Biochemist: The target is the HTH-type transcriptional regulator SinR from Planctomycetia, possibly one domain of it: MEKTEEHSDFCERVKARRQELGLTQVEMAERLGLTQSTYASIERGRYEPGLNQIYRVAAALETNIHELLPVAVKSEF

The starting nanobody, numbered sequentially like the target, is: QVQLVESGGGLVQAGGSLRLSCAASGFILSNDRFHWYRQAPGKEREWVAAILAGGSSTHYADSVKGRFTISRDNAKNTVYLQMNSLKPEDTAVYYCNVRRLLDDTSAIDYWGQGTQVTVSS

Predicted starting complex, target first:
């Protein structure tokens, strides 16, 4: 499975979860301390997220990273 | 054009139960969400629970998970909040809300008038 396909799945799951919670992108950006345009770029897949960003997004969506990724990612180092 | 009327609030002893109702009128879309919020005196309003109007997806705040259950009756266009094992800290005005996303950046909120829940020790 290519890295780009997993990134696309993440973005789709993030958007779906945001909509499931009834949140606008403005409200998500506020939770993350970002501008709306920066958050929108994350949702569109403009930039590949780092682990820190994935973790912060999951927290803002009131979920864990396992729900946003197609394969479970353990938080162990 | 959505109107919401809450009912079922009252005074109850700690450990007791109440069921709140929210009767909705107007056009409810499948992607709309019903929410319960609450606001205690001197505190900011806090989200409690949500249910998708067109499905059975439910979500709860950690402070109420396992004690409160949100549900809906499609035939009556009514949403319920079953509150069990009530604690004094659950004392608040409870509001029903319908949230309608218009697009990724904007939404409309419809609010009820609220119903008082008082939990005595």
């Amino acid at each position: 499975m290519e890295k780009t396909e997993e990134h696309s799945d993440f973005c789709e799951r993030v958007k779906a979860r945001r909509q499931e919670l009834g949140l606008t992108q403005v409200e998500m950006a506020e939770r993350l301390g970002l501008t709306q345009s920066t958050y929108a770029s994350i949702e569109r897949g403009r930039y590949e997220p780092g682990l820190n960003q994935i973790y912060r997004v999951a927290a803002a969506l009131e979920t864990n990273i396992h729900e946003l990724l197609p394969v479970a990612v353990k938080s162990e180092f | 054009q959505v109107q919401l009327v809450e009912s079922g609030g009252g005074l109850v002893q700690a450990g007791g139960s109440l069921r709140l109702s929210c009767a909705a009128s107007g056009f409810i879309l499948s992607n709309d969400r019903f929410h319960w919020y609450r606001q205690a005196p001197g505190k900011e309003r806090e989200w409690v629970a949500a249910i998708l109007a067109g499905g059975s997806s439910t979500h709860y705040a950690d402070s109420v998970k396992g004690r409160f259950t949100i549900s809906r009756d499609n035939a009556k266009n009514t949403v319920y909040l079953q509150m069990n094992s009530l604690k004094p800290e659950d004392t608040a005005v409870y509001y029903c809300n319908v949230r309608r996303l218009l697009d990724d950046t904007s939404a409309i909120d419809y609010w009820g008038q609220g119903t008082q829940v008082t939990v005595s020790s």

Structural biologist: Every structure and effect here comes from comparing computed predictions of the interface, and none is measured.

Biochemist: The first mutant is S57E+D104S. In CDR2, Ser57 hydrogen-bonds to target Glu20. In CDR3, Asp104 forms salt bridges with target Lys15 and Arg18, lies near Glu43, and rests against Gln25 with a backbone hydrogen bond. Could these edits tighten the hold?

Structural biologist: No, the predicted hold is looser. Glu57 pairs with target Arg17 but sits near the like charge of Glu20. Ser104 keeps the Gln25 contacts and loses the salt bridges. Either electrostatic change could be responsible.

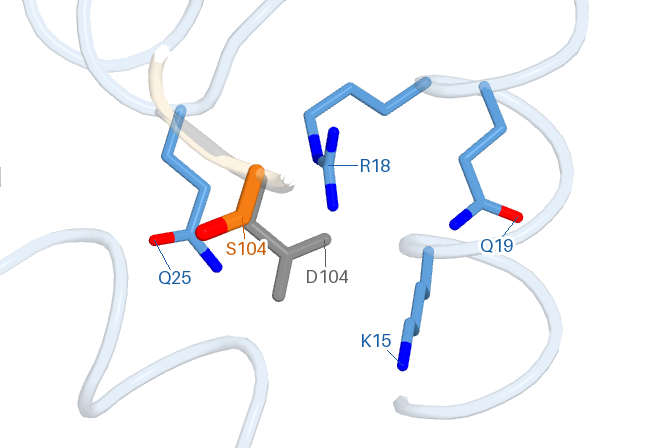
D104S near target Lys15, Arg18 and Gln25, with the old side chain gray, the new one orange and target residues blue. Each close-up shows one of several predicted models, with close polar atoms joined by dashes; the text counts only contacts that most of the models share.

Biochemist: Take H59R+S106N. His59 in CDR2 hydrogen-bonds to target Arg17 and Glu20 and lies against Glu20 and Leu21, while Ser106 grazes target Thr24. If the parent sequence acquires both, which way would binding move?

Structural biologist: Upward, the prediction says, so this becomes the parent sequence. Arg59 gives up those hydrogen bonds but reaches target Glu62 for a salt bridge, and binder Leu52 now meets Glu20. Asn106 still only grazes Thr24. Arginine's reach may outweigh its proximity to Arg17, though the edits aren't separated here.

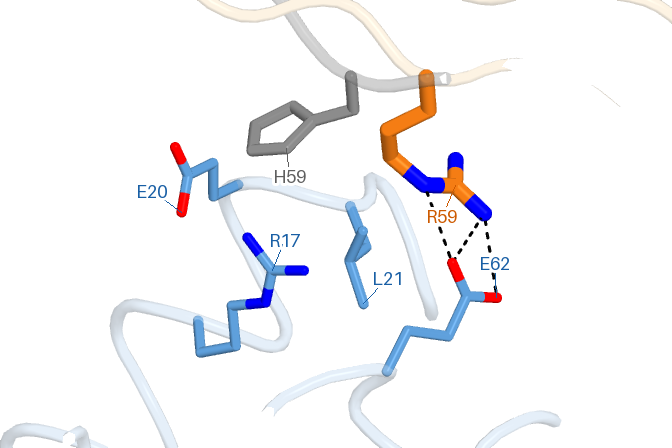
H59R with target Arg17, Glu20, Leu21 and Glu62.

Biochemist: In CDR1, Arg33 now hydrogen-bonds to the backbone of target Gln19 and Glu20 and touches Gly22. Ser57 just brushes Glu20. Is complex formation favoured or disfavoured by R33W+S57R?

Structural biologist: Disfavoured, in the model. Trp33 lies against target Glu20 and Leu21, keeping the Glu20 hydrogen bond, and Arg57 pairs with Glu20 but approaches Arg17. Binder Leu52 loses Glu20, so crowding may offset the new contacts.

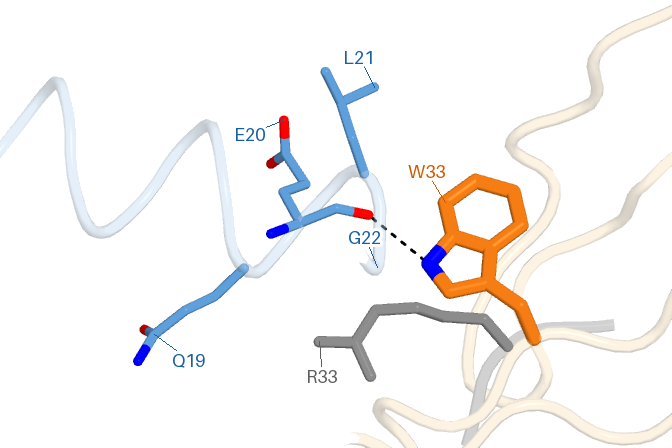
R33W with target Gln19, Glu20, Leu21 and Gly22.

Biochemist: In CDR3, Leu101 nestles against target Gln19 and Gly22, where a helix ends in a loop, and Asn106 skims Thr24. Could L101F+N106V give a tighter hold?

Structural biologist: No, a much looser one is predicted. Phe101 touches target Gly22, Leu23 and Thr24 but leaves Gln19, while Val106 still skims Thr24. The rigid ring may fit the helix end less well than leucine.

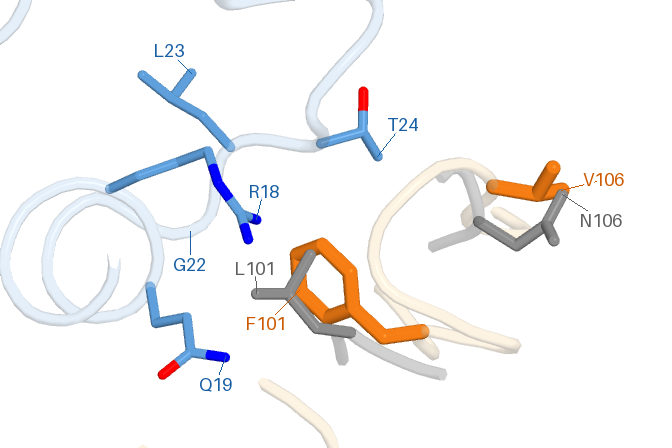
L101F and N106V with target Gln19, Gly22, Leu23 and Thr24.

Biochemist: Leu52 in CDR2 rests against target Glu20, and Asp104 engages target Arg18 and Gln25. Where would binding go with L52P+D104Y?

Structural biologist: Sharply downward, most likely. The model finds no reliable placement for this mutant, so its contacts are unknown. Proline could distort CDR2, and tyrosine removes the charge that pairs with Arg18.

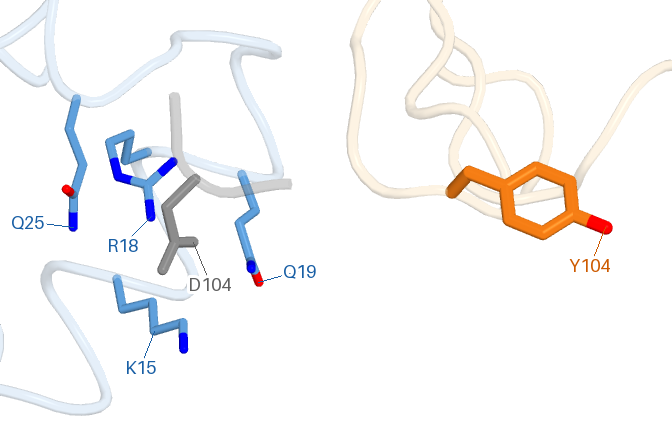
D104Y laid onto the parent's pose, with target Lys15, Arg18 and Gln25.

Biochemist: Ser57 is only lightly in touch with target Glu20, while Arg99 in CDR3 forms a salt bridge with target Glu27. Does S57G+R99G favour or disfavour the complex?

Structural biologist: It is predicted to disfavour it strongly, and no dependable arrangement emerges. Losing the partner for Glu27 is a plausible cause, although the glycines could also make the loops floppier.

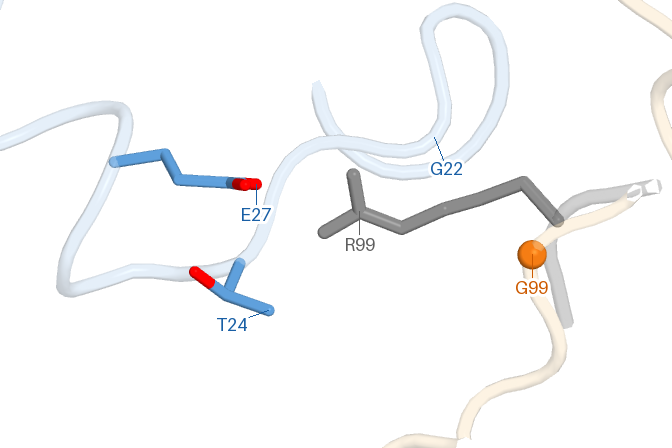
R99G laid onto the parent's pose, with target Gly22, Thr24 and Glu27.

Biochemist: Next is R33V+T105R. Arg33 has its hydrogen bonds to the backbone of target Gln19 and Glu20, and Thr105 in CDR3 touches target Gln36. Could the hold tighten?

Structural biologist: Yes, the computed hold is tighter, and both edits join the parent sequence. Val33 trades the hydrogen bonds for close contact with target Glu20 and Leu21, Arg105 stays against Gln36, and binder Arg99 settles onto Gly22. A compact residue at 33 may let the surfaces fit better, but neither edit can be credited alone.

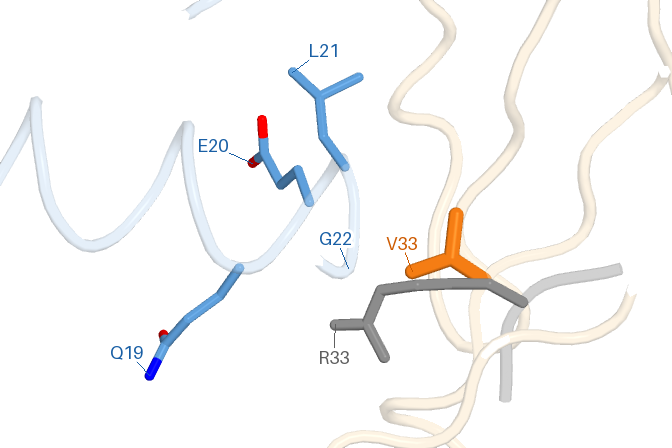
R33V with target Gln19, Glu20, Leu21 and Gly22.

Biochemist: Ser57 now hydrogen-bonds to target Glu20, and Asp104 still pairs with target Arg18. Suppose the parent sequence acquires S57N+D104N. Which way does binding move?

Structural biologist: Far downward, by prediction. Asn57 preserves the Glu20 contacts. Asn104 makes backbone hydrogen bonds with target Gln25 and Val26 but has no salt bridge, and binder Arg99 loses a hydrogen bond to Gly22. Since asparagine is shaped much like aspartate, I suspect the missing charge.

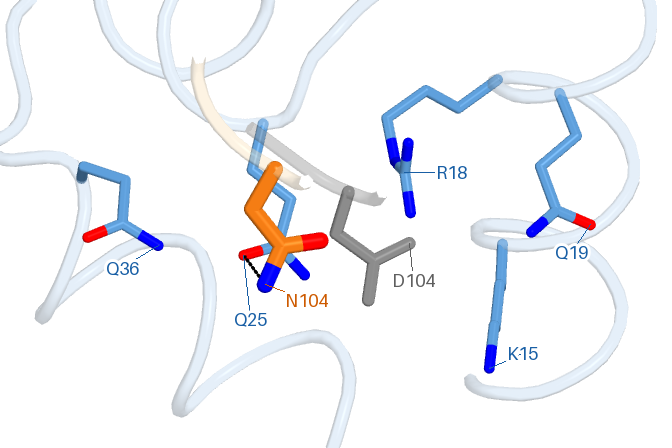
D104N with target Lys15, Arg18, Gln25 and Gln36.

Biochemist: Arg99 pairs with target Glu27 and hydrogen-bonds to the Gly22 backbone. Leu101 covers target Gln19, Gly22 and Thr24. Is complex formation favoured by R99W+L101H?

Structural biologist: It is heavily disfavoured in the prediction, which leaves the binder's position uncertain. Tryptophan cannot supply arginine's charge, and histidine puts a polar ring where leucine fitted. Either could unseat CDR3.

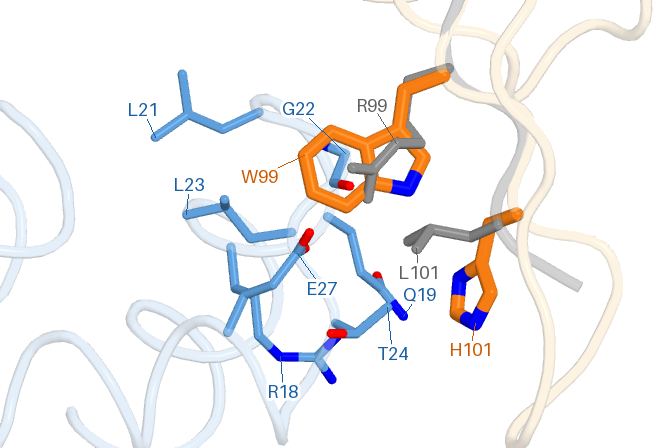
R99W and L101H laid onto the parent's pose, with target Gln19, Gly22, Thr24 and Glu27.

Biochemist: With Leu101 on that same patch and Arg105 against target Gln36, could L101V+R105Q give a firmer hold?

Structural biologist: No, the modelled hold is far looser. Val101 reaches only target Gly22, Gln105 merely brushes Thr24, Gln25 and Gln36, and binder Arg99 lies less snugly on Gly22. Both side chains are shorter, so CDR3 probably covers too little surface.

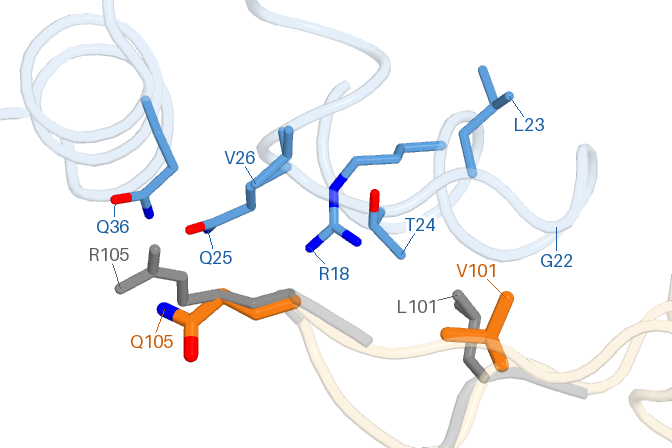
L101V and R105Q with target Gly22, Thr24, Gln25 and Gln36.

Biochemist: S57H+D104N again changes the serine bonded to target Glu20 and the aspartate paired with target Arg18. Which direction would binding take?

Structural biologist: Downward, most likely, though less steeply than with Asn57. His57 hydrogen-bonds to target Arg17 and leans on Glu20, while Asn104 hydrogen-bonds to Arg18. That neutral bond seems an incomplete substitute for a salt bridge, and binder Arg99 again loses its bond to Gly22.

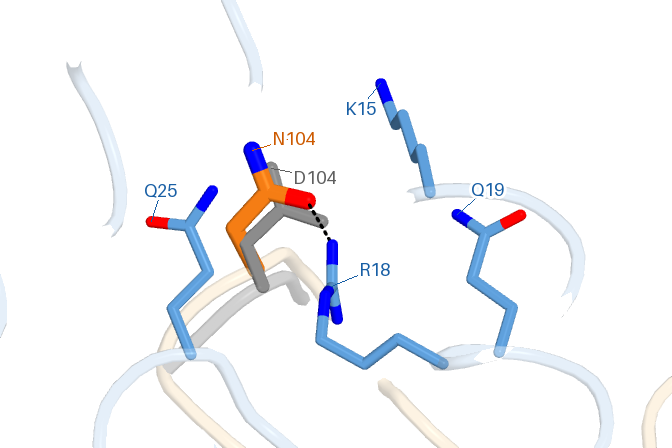
D104N with target Lys15, Arg18, Gln19 and Gln25.

Biochemist: R99N+D104Y replaces the partners of target Glu27 and Arg18 together. Is the complex favoured or disfavoured?

Structural biologist: Strongly disfavoured, as computed, with no trustworthy binding geometry. Neither new residue is charged, so CDR3 presumably loses its electrostatic anchoring on both sides.

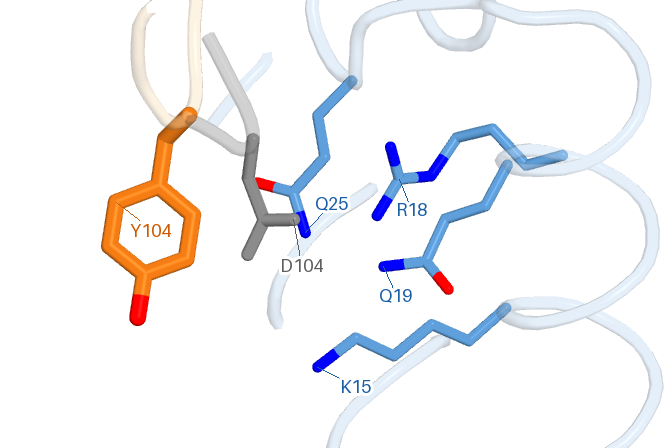
D104Y laid onto the parent's pose, with target Lys15, Arg18 and Gln25.

Biochemist: What about D104S alone? Asp104 pairs with target Arg18 and holds Gln25, but also sits near the negative Glu43. Could serine tighten the hold?

Structural biologist: No, the predicted hold is much looser. Ser104 makes backbone hydrogen bonds with target Gln25 and Val26, and binder Arg105 gains a hydrogen bond to Gln36, yet the salt bridge is gone. This isolates position 104 and suggests that its charge is worth more than any repulsion from Glu43.

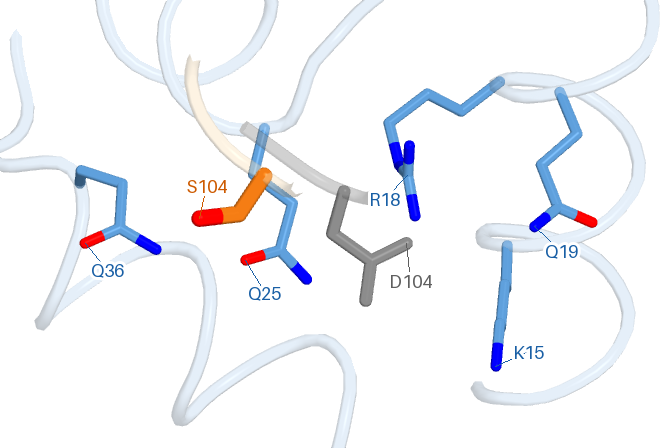
D104S with target Lys15, Arg18, Gln25 and Gln36.

Biochemist: If the parent sequence acquires D104E, lengthening the acid that faces target Arg18 and Gln25, where would binding move?

Structural biologist: Downward, according to the model. Glu104 pairs with both target Lys15 and Arg18, keeps the Gln25 contacts and remains near Glu43. The contacts don't explain the drop; perhaps the longer, more flexible chain costs more to fix in place.

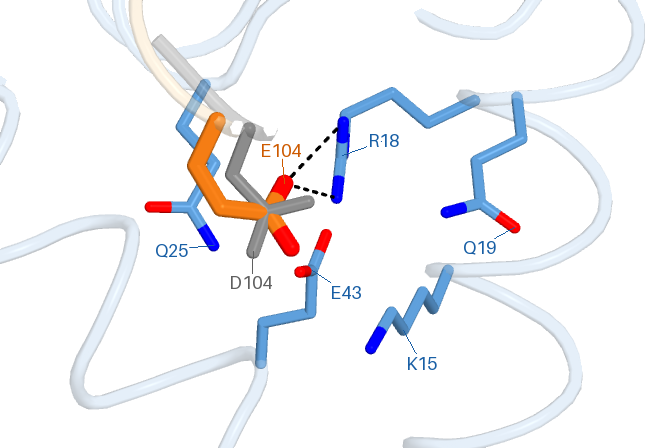
D104E with target Lys15, Arg18, Gln25 and Glu43.

Biochemist: Asn31 in CDR1 has no lasting contact with the target. Is complex formation favoured or disfavoured by N31T?

Structural biologist: Favoured, in the prediction, and the edit enters the parent sequence. Thr31 makes no stable contact either, but binder Arg59 gains a hydrogen bond to the backbone of target Glu62. The effect is presumably indirect, perhaps through loop shape.

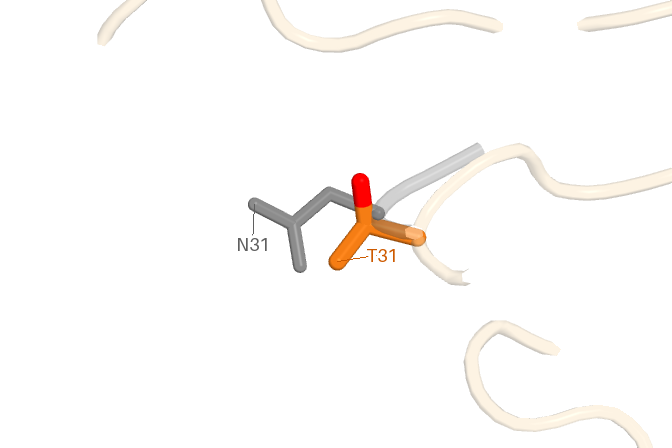
N31T, with no target residue close enough to be drawn.

Biochemist: Ala53 in CDR2 sits against target Glu20 with a hydrogen bond between their backbones. Leu101 now spans target Gln19, Gly22, Leu23 and Thr24. Could A53Y+L101I strengthen the hold?

Structural biologist: No, it is expected to loosen greatly. Tyr53 has no settled contact, binder Leu52 leaves target Glu20 and Leu21, and Ile101 misses Gln19. Tyrosine may be too bulky for that close backbone approach, and isoleucine may branch too early to reach as leucine does.

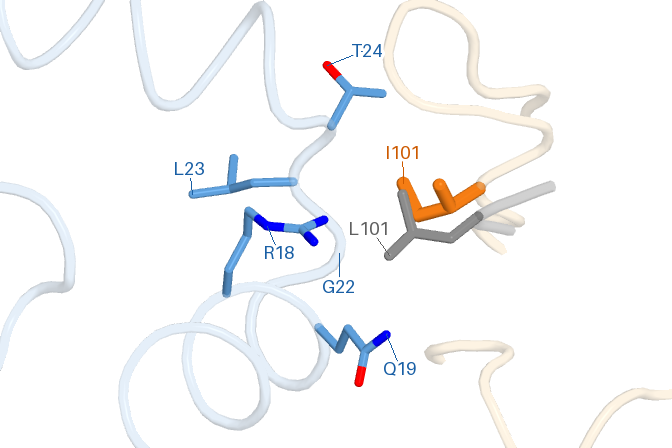
L101I with target Gln19, Gly22, Leu23 and Thr24.

Biochemist: Leu52 lies against target Glu20 and Leu21, and Arg99 engages target Gly22 and Glu27. Which way would L52K+R99W send binding?

Structural biologist: Steeply downward, most likely, and the model cannot place the binder with any certainty. Lysine brings charge beside the nonpolar Leu21, and tryptophan removes the partner for Glu27. Their shares of the loss can't be separated.

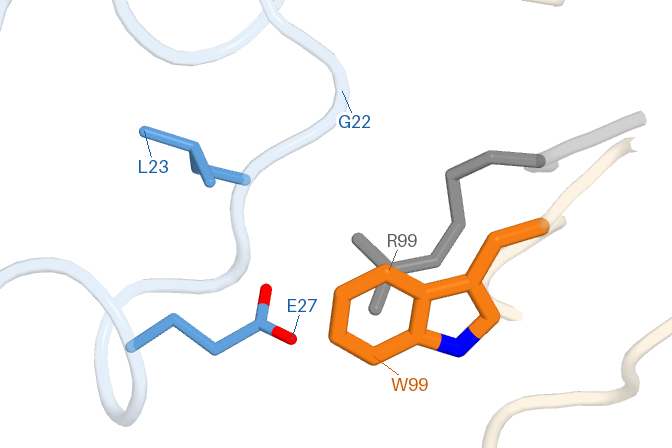
R99W laid onto the parent's pose, with target Gly22, Leu23 and Glu27.

Biochemist: Arg59 hydrogen-bonds to the backbone of target Glu62 and lies near the positive Arg17. Does reverting it with R59H favour or disfavour the complex?

Structural biologist: The complex is predicted to be disfavoured. His59 hydrogen-bonds to target Arg17 and Glu20 and touches Leu21, but the Glu62 link goes. Binder Leu52 loses Glu20 and Leu21, and Ala53 loses its backbone bond. Arginine seems to support a better seating of CDR2 as a whole.

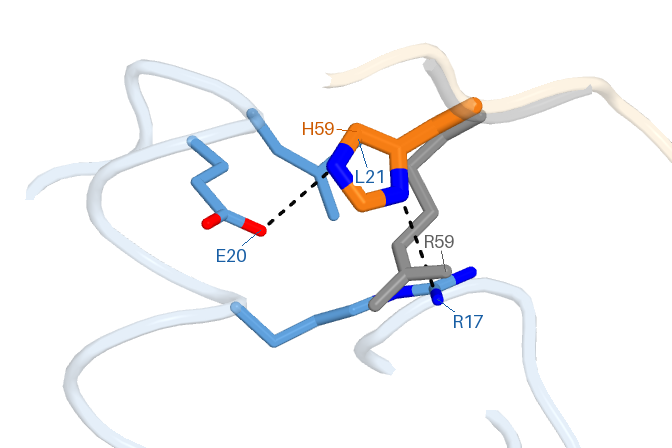
R59H with target Arg17, Glu20 and Leu21, the old binder laid onto the new pose.

Biochemist: Val33 now only skims target Glu20, Leu21 and Gly22, while Leu101 covers target Gln19 and Gly22 through Thr24. Could V33I+L101F give a tighter hold?

Structural biologist: No, a far looser hold is computed, without a credible placement. Both edits add bulk near target Gly22, where room may be limited. Phe101 also featured in an earlier large drop, but neither mutant isolates it.

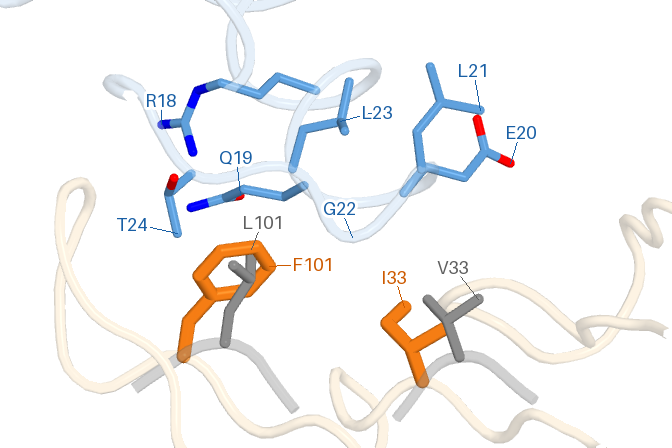
L101F and V33I with target Gln19, Glu20, Leu21 and Gly22.

Biochemist: Which design comes out best overall?

Structural biologist: The one carrying N31T+R33V+H59R+T105R+S106N. Its predicted binding is far better than the start's, with moderate confidence in the interface. Its sequence is: QVQLVESGGGLVQAGGSLRLSCAASGFILSTDVFHWYRQAPGKEREWVAAILAGGSSTRYADSVKGRFTISRDNAKNTVYLQMNSLKPEDTAVYYCNVRRLLDDRNAIDYWGQGTQVTVSS

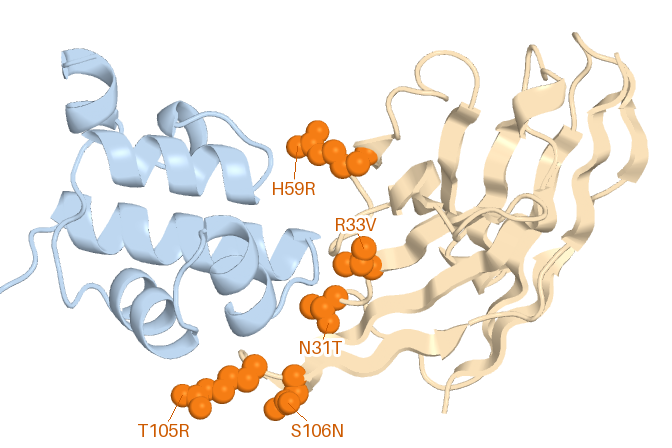
The whole final complex, with the target pale blue, the binder pale orange and side chains that differ from the start as orange spheres.

Biochemist: So what does this target want from a binder?

Structural biologist: The predictions favor a CDR3 with charges on either side of a leucine. Asp104 meets target Lys15 and Arg18 while its backbone bonds to Gln25, and even glutamate does less well there. Arg99 pairs with target Glu27 and bonds to Gly22, and Leu101 covers the helix end and loop from Gln19 to Thr24. Every mutant changing 99 or 101 fares much worse, though each also carries another edit.

In CDR2 they favor nonpolar Leu52 and small Ala53 against target Glu20, with Leu52 also on Leu21, and the long Arg59 reaching Glu62. Thr31 helps, apparently indirectly, while compact Val33 and Arg105, which rests on target Gln36, are supported only as a pair. No replacement for Ser57 appears in an improved mutant.

They argue against neutralising 99 or 104, reshaping Leu101, and putting large rings at 33 or 53. Extra contacts at one position are a poor guide when they cost its neighbours their fit.